Design review of a minibinder against an actinomycete mannose-6-phosphate isomerase-like protein (cupin superfamily)

Target sequence: MSTDSVESELIRTSLLAADLAGSDFVIAEWEQPPSTSGKPEPVAPLHVHRGDDEAWYVLAGSLGFSFDGREFEVPAGGAALARAGVVHTYWNAAPVVARYLLITTPKIRELIAVLHDRERQQGRSTAEIFAAYDSELA

Starting binder: MIRLSRRPSGERVFSFSNGGAFTVEIVEDPPDADGRRYYTLTKREGDRTRRQRILADAPLSEIVEAIFEILR

Folding the sequences together gives this model.
């Protein structure tokens, strides 16, 4: 699972989706260490969320992105928003740790949680898991 | 440094910080007189405080833009 390459910090939201009505967003803090292979590895496979926006705010370092084939880099203090339907991935191309906020809907936060938890995956392929959350590998 | 808490009055508070450089709190306000619900975003950085409100039922992209603006 490509999103599992780094598990440095995962901050749970207040959402247990079944227990909290009315909450429309989740904010988590993440770290992505520098690539050890000399080429940046995407944090997640190239994919799309059909009904959900996803956003990043860079706290330290920088992140590279691909949005619908357009690549760009965002330094600390910058942000990126992948609206629903934008095919995207991201990576750390810098020689320092990137720290960032990841802002999602509860649905996409749950997708991320399942992708990090083999028991919850229940033997499904990555493509099947993405499809269960209105998402698709590209 | 993301944390959920409640004020004594019951409002949910999301808070996050960047190593002490700043703290942002997002509070789910009780409904106003017309029944509308808001998030109030407050950034504290040293002695400075910035505040912004956004309708709680706004699309996520608008909530994200409010978060980006308060962080600016």
């Amino acid at each position: 699972m490509s999103t599992d390459s780094v598990e440095s910090e995962l901050i749970r939201t207040s959402l247990l989706a079944a227990d909290l009505a009315g909450s429309d967003f989740v904010i988590a803090e993440w770290e992505q260490p520098p690539s050890t292979s000399g080429k940046p590895e995407p944090v997640a496979p190239l994919h799309v969320h059909r009904g959900d926006d996803e956003a990043w705010y860079v706290l330290a370092g920088s992140l590279g992105f691909s949005f619908d084939g357009r690549e760009f880099e965002v330094p600390a203090g910058g942000a990126a928003l992948a609206r629903a339907g934008v095919v995207h991935t991201y990576w750390n191309a810098a020689p320092v740790v990137a720290r960032y906020l990841l802002i999602t809907t509860p649905k996409i936060r749950e997708l991320i949680a399942v992708l990090h938890d083999r028991e919850r995956q229940q033997g499904r392929s990555t493509a099947e898991i993405f499809a269960a959350y209105d998402s698709e590998l590209a | 440094m993301i944390r959920l808490s409640r004020r004594p009055s019951g409002e949910r508070v999301f808070s996050f910080s960047n190593g002490g450089a700043f703290t942002v709190e997002i509070v789910e306000d009780p409904p106003d007189a017309d029944g509308r619900r808001y998030y109030t975003l407050t950034k504290r950085e040293g002695d400075r405080t910035r505040r912004q409100r956004i309708l709680a039922d706004a699309p996520l992209s608008e909530i994200v833009e409010a978060i980006f603006e308060i962080l600016r």

All structures and binding effects described here are computed predictions, and none has been tested experimentally.

1. Changing phenylalanine 22 to tryptophan, in the binder's third strand, is predicted to boost binding. Phe22 only grazes the target's Leu59, whereas Trp22 rests against both Leu59 and Tyr57. The larger ring probably covers more of this hydrophobic patch. The candidate becomes the current lead.

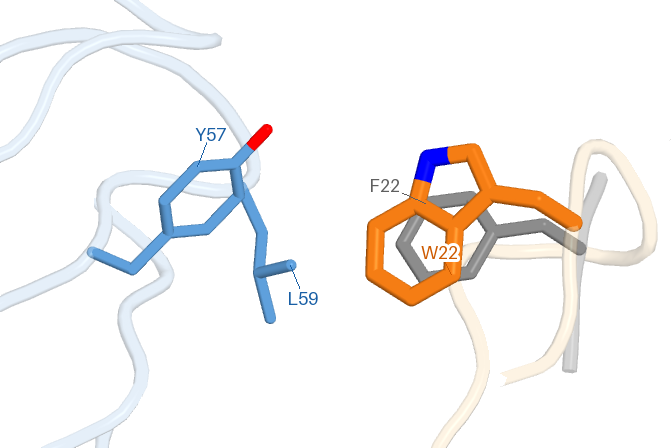
Phenylalanine 22 to tryptophan beside target Tyr57 and Leu59, with the old side chain gray, the new one orange and target residues blue. In every panel, a dashed line is a polar contact in that particular model; a bond that most other predictions lack is treated as absent in the text.

2. Glycine 19 to glutamine, in a binder loop, is predicted to be neutral. Glycine makes no consistent contact, and glutamine reaches the target's Arg99. Touching this flexible, charged side chain apparently adds little, and Gly19 stays.

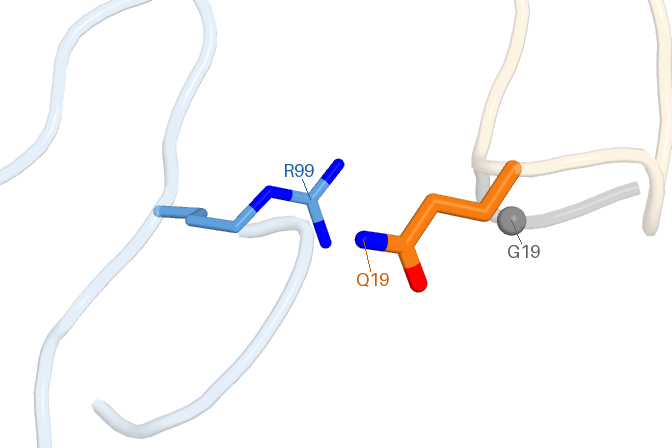
Glycine 19 to glutamine, with target Arg99.

3. Phenylalanine 68 to tryptophan, in the binder's helix, is predicted to be strongly deleterious. Phe68 sits against target Ala55, Trp56, Tyr57, Ala79 and Ala80, but with tryptophan the binder cannot be placed reliably. The site may be too snug for a larger ring, and the change is dropped.

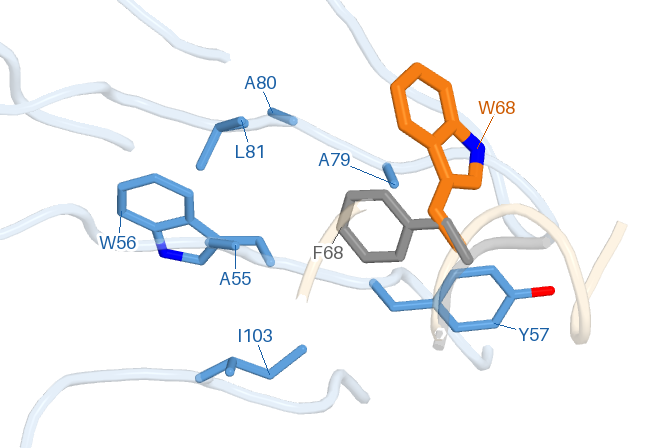
Phenylalanine 68 to tryptophan among target Ala55, Trp56, Tyr57, Ala79, Ala80, Leu81 and Ile103.

4. With arginine 12 to threonine in the second strand and alanine 56 to glutamate in a loop, the candidate ranks far worse. In the current lead, Arg12 hydrogen-bonds to the backbone of target Ala21, and Ala56 brushes target Asp24. The candidate has no dependable binding geometry. Glutamate might repel Asp24, but the effects of the two changes cannot be separated. Neither is kept.

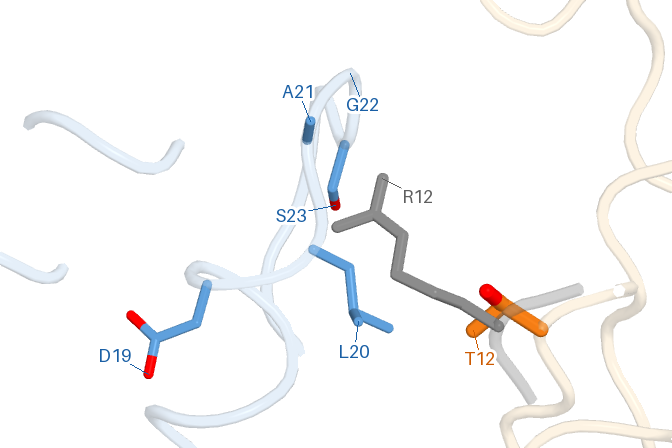
Arginine 12 to threonine, with target Asp19 through Ser23.

5. The modelled interface deteriorates on changing isoleucine 26 to threonine in the third strand. Ile26 lies against the target's Phe25, while Thr26 hardly reaches it and the binder shifts position. A smaller, more polar side chain is probably a poorer partner for that ring, so Ile26 stays.

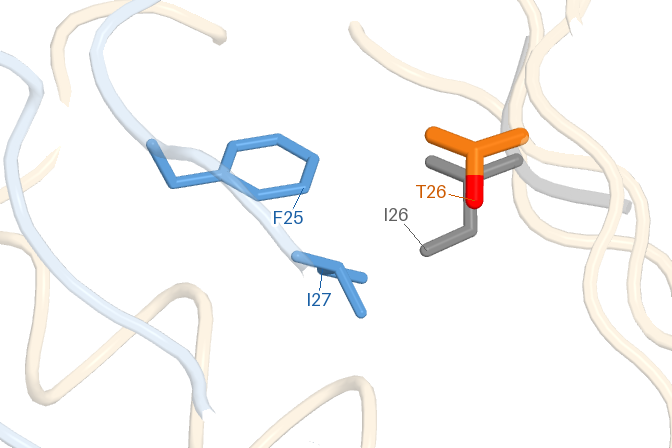
Isoleucine 26 to threonine, with target Phe25 and Ile27.

6. Methionine 1 to leucine in the first strand, together with isoleucine 63 to glutamate in the helix, is predicted to diminish binding sharply. Met1 hydrogen-bonds through its backbone to target Glu29, and Ile63 contacts target Phe25; after the changes, the binder's placement is uncertain. Burying a charge against Phe25 is the likelier cause, since leucine retains the backbone groups, but neither change is tested alone. Both are discarded.

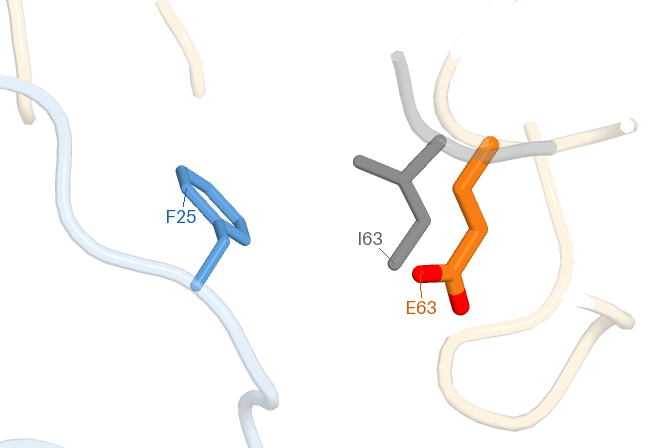
Isoleucine 63 to glutamate near target Phe25, with the candidate overlaid on the earlier design's pose.

7. Leucine 71 to isoleucine, near the end of the helix, ranks worse. Both side chains touch target Tyr57, but the binder's Ile67 loses its contact with target Ile103. Branching closer to the backbone may alter how the helix settles on the sheet. Leu71 is retained.

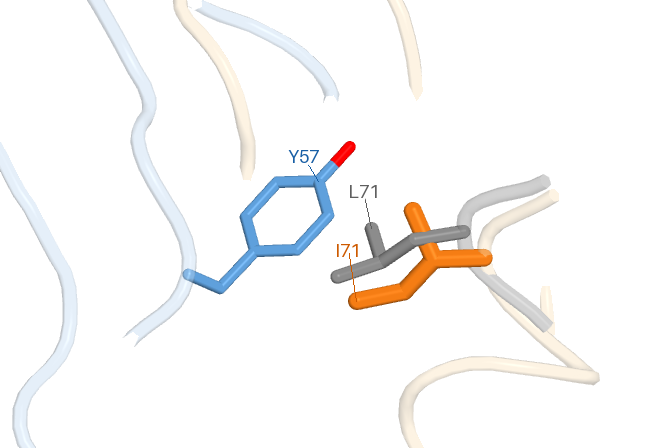
Leucine 71 to isoleucine, with target Tyr57.

8. Tryptophan 22 to arginine, in the third strand, is predicted to be severely deleterious. The ring that covers target Tyr57 and Leu59 is gone, and no convincing complex emerges. Taken with phenylalanine, this suggests that the patch favors a broad aromatic face over a long, charged chain. Trp22 stays.

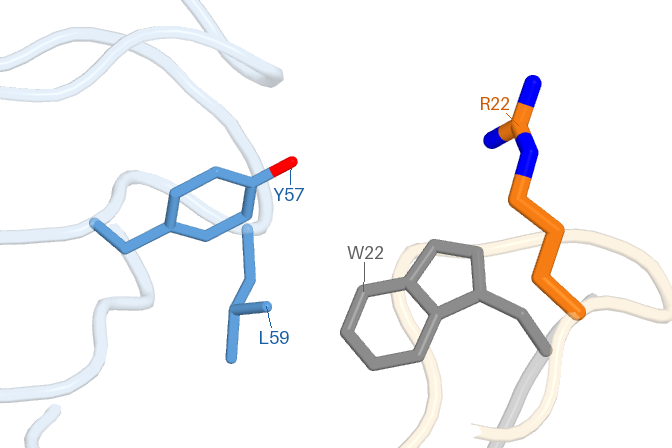
Tryptophan 22 to arginine, with target Tyr57 and Leu59.

9. The modelled interface improves with phenylalanine 16 to tyrosine in the second strand. Phe16 contacts target Ile27 and Leu101. Tyr16 keeps Leu101, trades Ile27 for Glu29 and Leu59, and hydrogen-bonds to Glu29 and Arg99. A hydroxyl seems well suited to this boundary between hydrophobic and charged surface, outweighing a few losses elsewhere, such as binder Leu60 leaving target Asp53. This candidate is now the current lead.

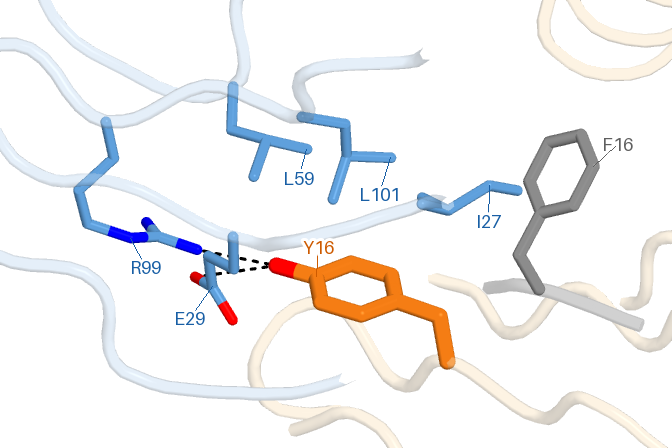
Phenylalanine 16 to tyrosine, with target Ile27, Glu29, Leu59, Arg99 and Leu101.

10. Arginine 12 to aspartate, in the second strand, leaves predicted binding essentially unchanged. In the current lead Arg12 has no persistent contact; Asp12 touches target Leu20, and binder Leu60 regains target Asp53. Tolerance of a charge reversal suggests that position 12 matters little here, and hints that Glu56 was the problem in candidate 4, although that was a different background. Arg12 remains.

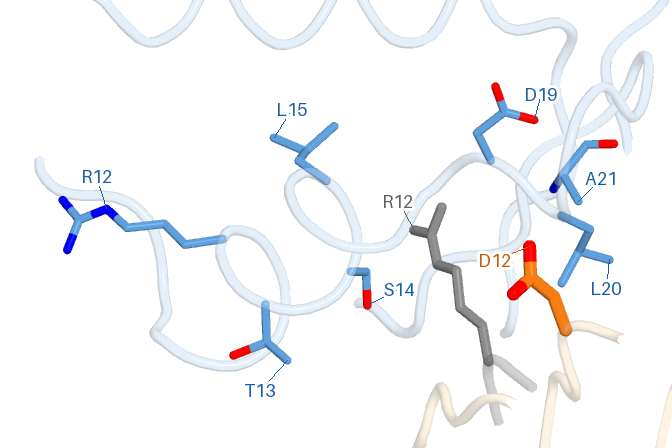
Binder arginine 12 to aspartate, with the target's Arg12 through Leu15 and Asp19 through Ala21.

11. Tyrosine 16 to valine, in the second strand, ranks much worse. Valine still touches target Leu101, but loses Leu59 and the hydrogen bonds to Glu29 and Arg99. New contacts from binder Met1, Ile2 and Arg12 do not compensate. The position appears to need the reach of a ring, preferably with a hydroxyl, and Tyr16 is kept.

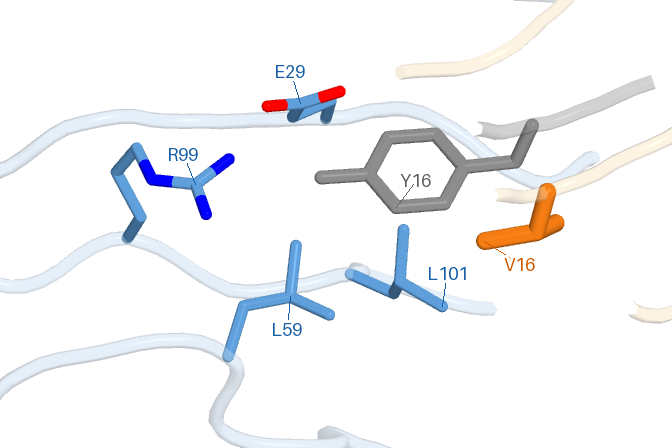
Tyrosine 16 to valine, with target Glu29, Leu59, Arg99 and Leu101.

12. Alanine 58 to glutamine, in the loop before the helix, is predicted to be beneficial. Neither residue contacts the target consistently, so local contacts do not explain the result. Nearby, binder Leu60 gains target Asp53 and Thr104, and binder Ser61 gains Leu81, which may reflect better seating of the helix. The change joins the current lead.

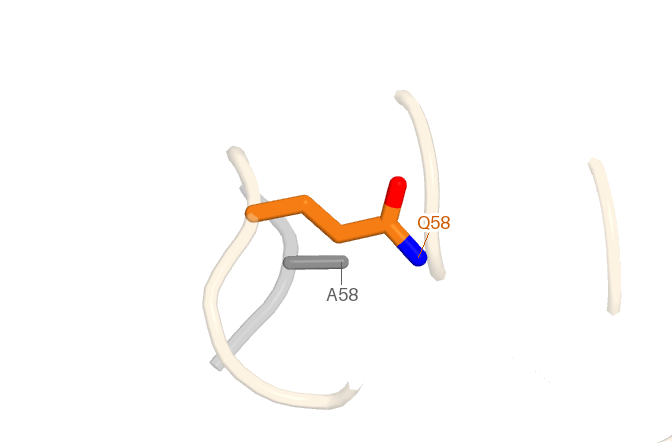
Alanine 58 to glutamine, with no target residue close enough to draw.

13. Proline 30 to leucine in a loop, combined with glutamate 65 to leucine in the helix, is predicted to boost binding greatly. Position 30 has no regular target contact before or after. Glu65 only skims target Leu81 and Arg83, whereas Leu65 settles against Leu81, a natural hydrophobic pairing. Elsewhere, binder Phe14 gains target Asp19 and Ala21, and binder Ile2 exchanges Glu29 for Ala17. Leu65 offers the more direct explanation, but the credit cannot be assigned to either change alone. Both enter the current lead.

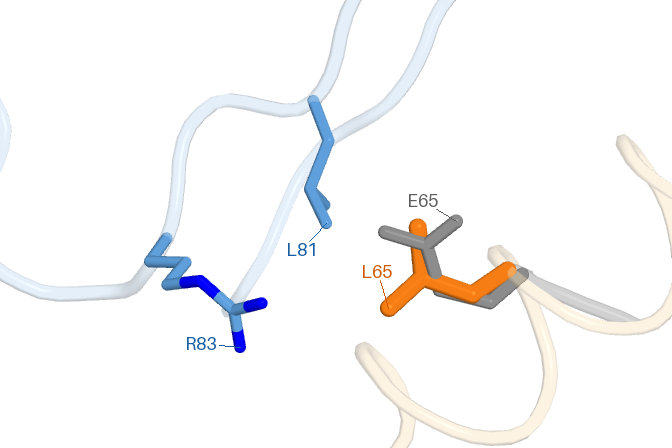
Glutamate 65 to leucine, with target Leu81 and Arg83.

14. The candidate carrying serine 61 to glutamate and valine 64 to isoleucine, both in the helix, ranks worse. Glu61 keeps the backbone hydrogen bond to target Asp53 and turns serine's hydrogen bond with Arg83 into a salt bridge. Ile64 adds Leu81 to valine's partners, Ala55 and Ile103. However, binder Ile2, Trp22 and Glu28 lose contacts with target Ala18, Tyr57 and Ser23, respectively. Extra bulk under the helix may displace the binder's strands, and neither change is kept.

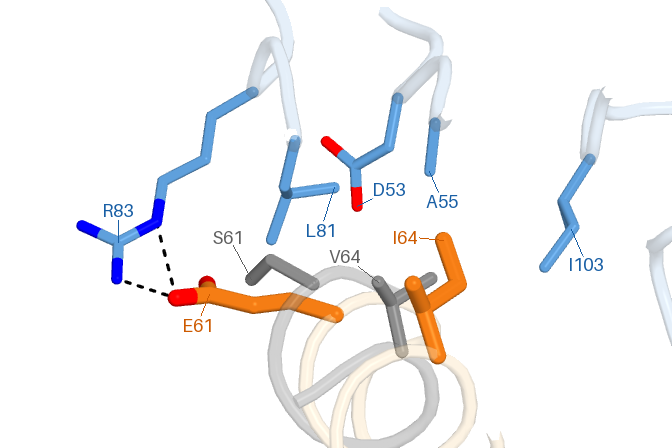
Serine 61 to glutamate and valine 64 to isoleucine, with target Asp53, Ala55, Leu81, Arg83 and Ile103.

15. The modelled interface deteriorates markedly with leucine 60 to methionine and phenylalanine 68 to methionine, both in the helix. Met60 keeps target Phe25, Asp53 and Thr104 and adds Ile103 and Thr105, but Met68 holds only Ala79 of the site that phenylalanine fills. Binder Ile2 and Phe14 also lose contacts along target Ala17 to Ala21. Removing the ring is the more plausible cause, though it is not isolated. The current lead stands.

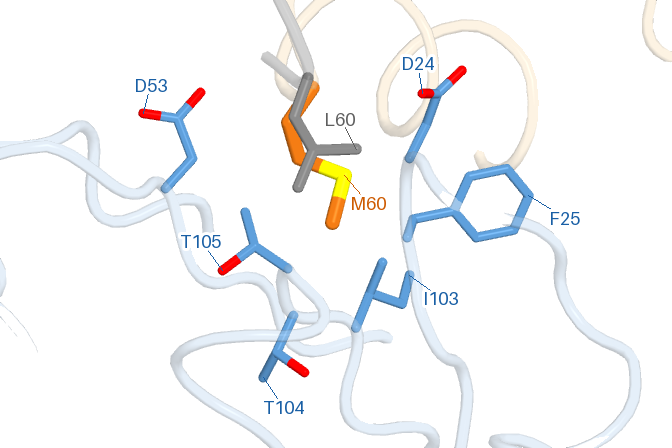
Leucine 60 to methionine, with target Asp24, Phe25, Asp53, Ile103, Thr104 and Thr105.

16. Phenylalanine 14 to tryptophan, in the second strand, is predicted to diminish binding. Phe14 touches target Asp19, Ala21 and Ile27, while Trp14 retains only Ile27. Binder Arg37 and Tyr39 form new polar contacts with target Asp24, but Ile2 loses target Ala18 and Trp22 loses Tyr57. The larger ring seems to fit less well, so Phe14 stays.

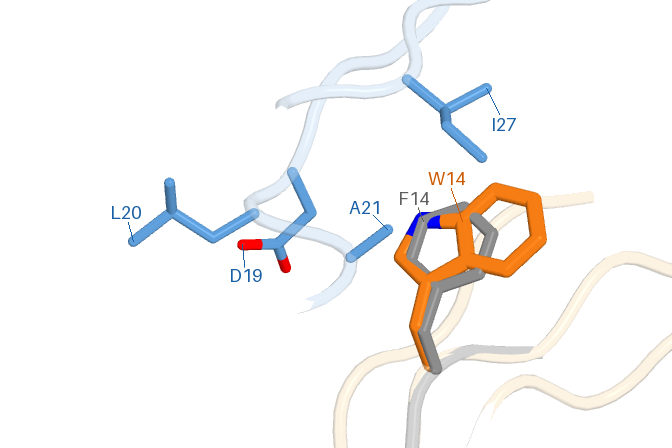
Phenylalanine 14 to tryptophan, with target Asp19, Leu20, Ala21 and Ile27.

17. Isoleucine 2 to leucine, in the first strand, ranks far worse. Ile2 contacts target Ala17 and Ala18, whereas Leu2 meets Ile27 and Ala28. Binder Leu4 and Phe14 lose target Asp19, and Tyr39 loses Gly22. Isoleucine's shape and preference for strands may help align this edge, which hydrophobicity alone apparently cannot do. The change is dropped.

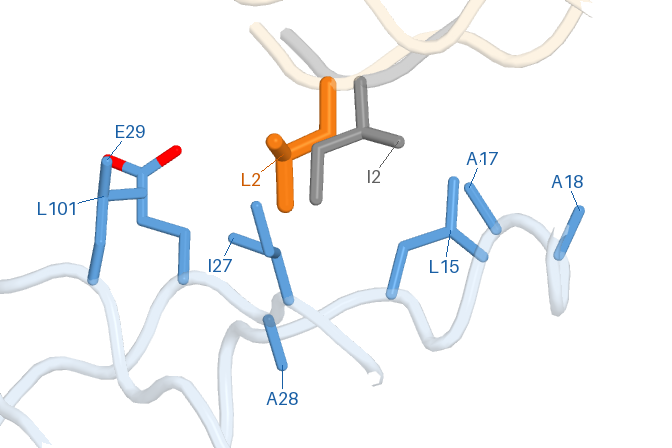
Isoleucine 2 to leucine, with target Leu15, Ala17, Ala18, Ile27, Ala28, Glu29 and Leu101.

18. Isoleucine 2 to arginine, at the same strand position, is predicted to be strongly deleterious. Arg2 finds no lasting partner in place of target Ala17 and Ala18. Binder Leu4 and Phe14 again lose target Asp19, and Phe14 also leaves Ala21. Both replacements thus suggest that Ile2 supports its neighbors' contacts, and it is retained.

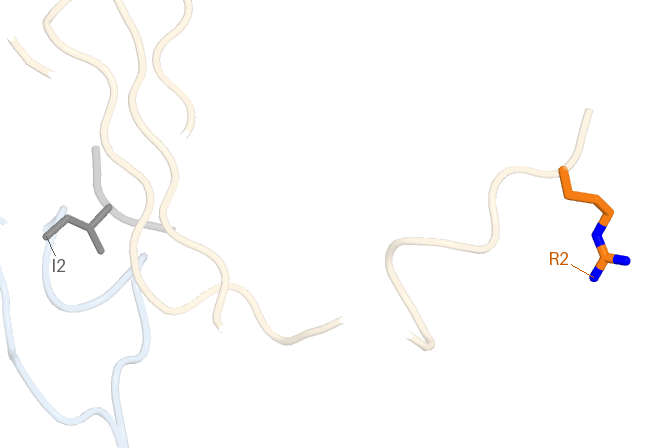
Isoleucine 2 to arginine, with the old binder overlaid on the new pose and no target residue near enough to draw.

19. With leucine 4 to tyrosine in the first strand, the modelled interface deteriorates. Leu4 rests against target Asp19, while Tyr4 contacts Leu15 and hydrogen-bonds to the backbone of Ile27. Binder Ile2 loses target Ala17 and Ala18, and Phe14 loses Asp19. The bulky ring appears to rearrange this edge at a cost that new polar contacts with target Asp24 do not repay. Leu4 stays.

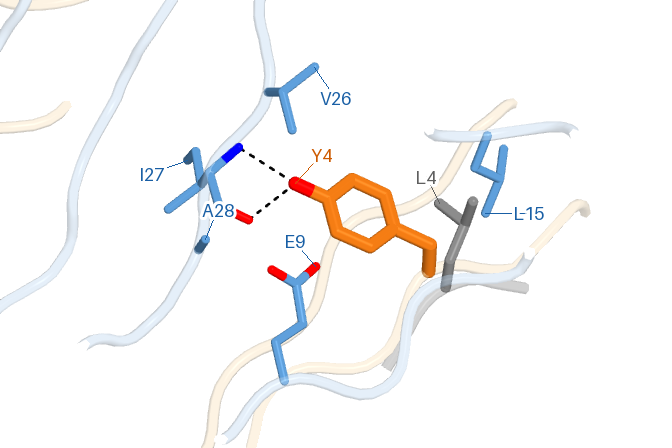
Leucine 4 to tyrosine, with the old binder overlaid on the new pose and target Glu9, Leu15, Val26, Ile27 and Ala28 drawn.

The best design is candidate 13, which ranks far better than the starting binder and has a confidently predicted interface. It carries phenylalanine 16 to tyrosine, phenylalanine 22 to tryptophan, proline 30 to leucine, alanine 58 to glutamine and glutamate 65 to leucine.

Final binder: MIRLSRRPSGERVFSYSNGGAWTVEIVEDLPDADGRRYYTLTKREGDRTRRQRILADQPLSEIVLAIFEILR

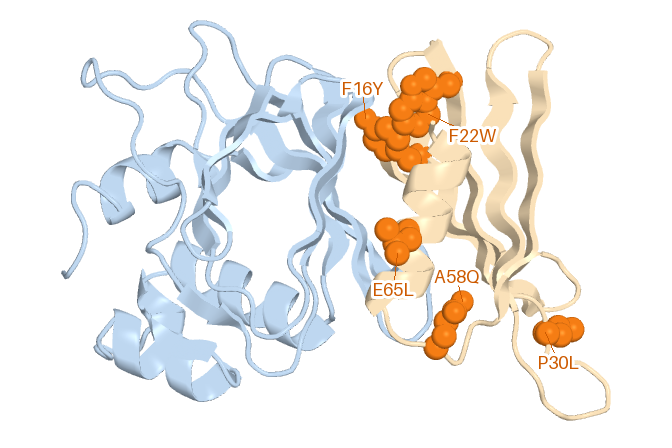
The final complex, with the target pale blue, the binder pale orange and side chains that differ from the start as orange spheres.

The predictions favor a binder that covers the target's sheet with closely fitted hydrophobic side chains. Target Phe25 and Ile103 are met by binder Ile26, Tyr39, Leu60, Ile63, Val64 and Ile67, a cluster best kept nonpolar. The site around target Ala55 and Ala79 favors phenylalanine at binder position 68, while target Tyr57 favors tryptophan at 22 and leucine at 71. Leu65 suits target Leu81, although its predicted benefit is seen only alongside Leu30.

At the margins, the models favor Tyr16, whose ring lies on target Leu59 and Leu101 while its hydroxyl can reach Glu29 and Arg99. Binder Ser61 bonds to target Asp53 and Arg83, and Glu28, Arg37 and Tyr39 bond to target Ser23. Along target Ala17 to Ala21, the preferred set is Ile2, Leu4 and Phe14. Gln58 is also favored, apparently indirectly.

The predictions argue against larger rings at binder positions 4, 14 and 68, smaller side chains at 16 and 26, and charge at 2, 22 and probably 63. They also discourage swapping leucine and isoleucine at 2 or 71, or accepting a new salt bridge or hydrogen bond at the expense of established packing.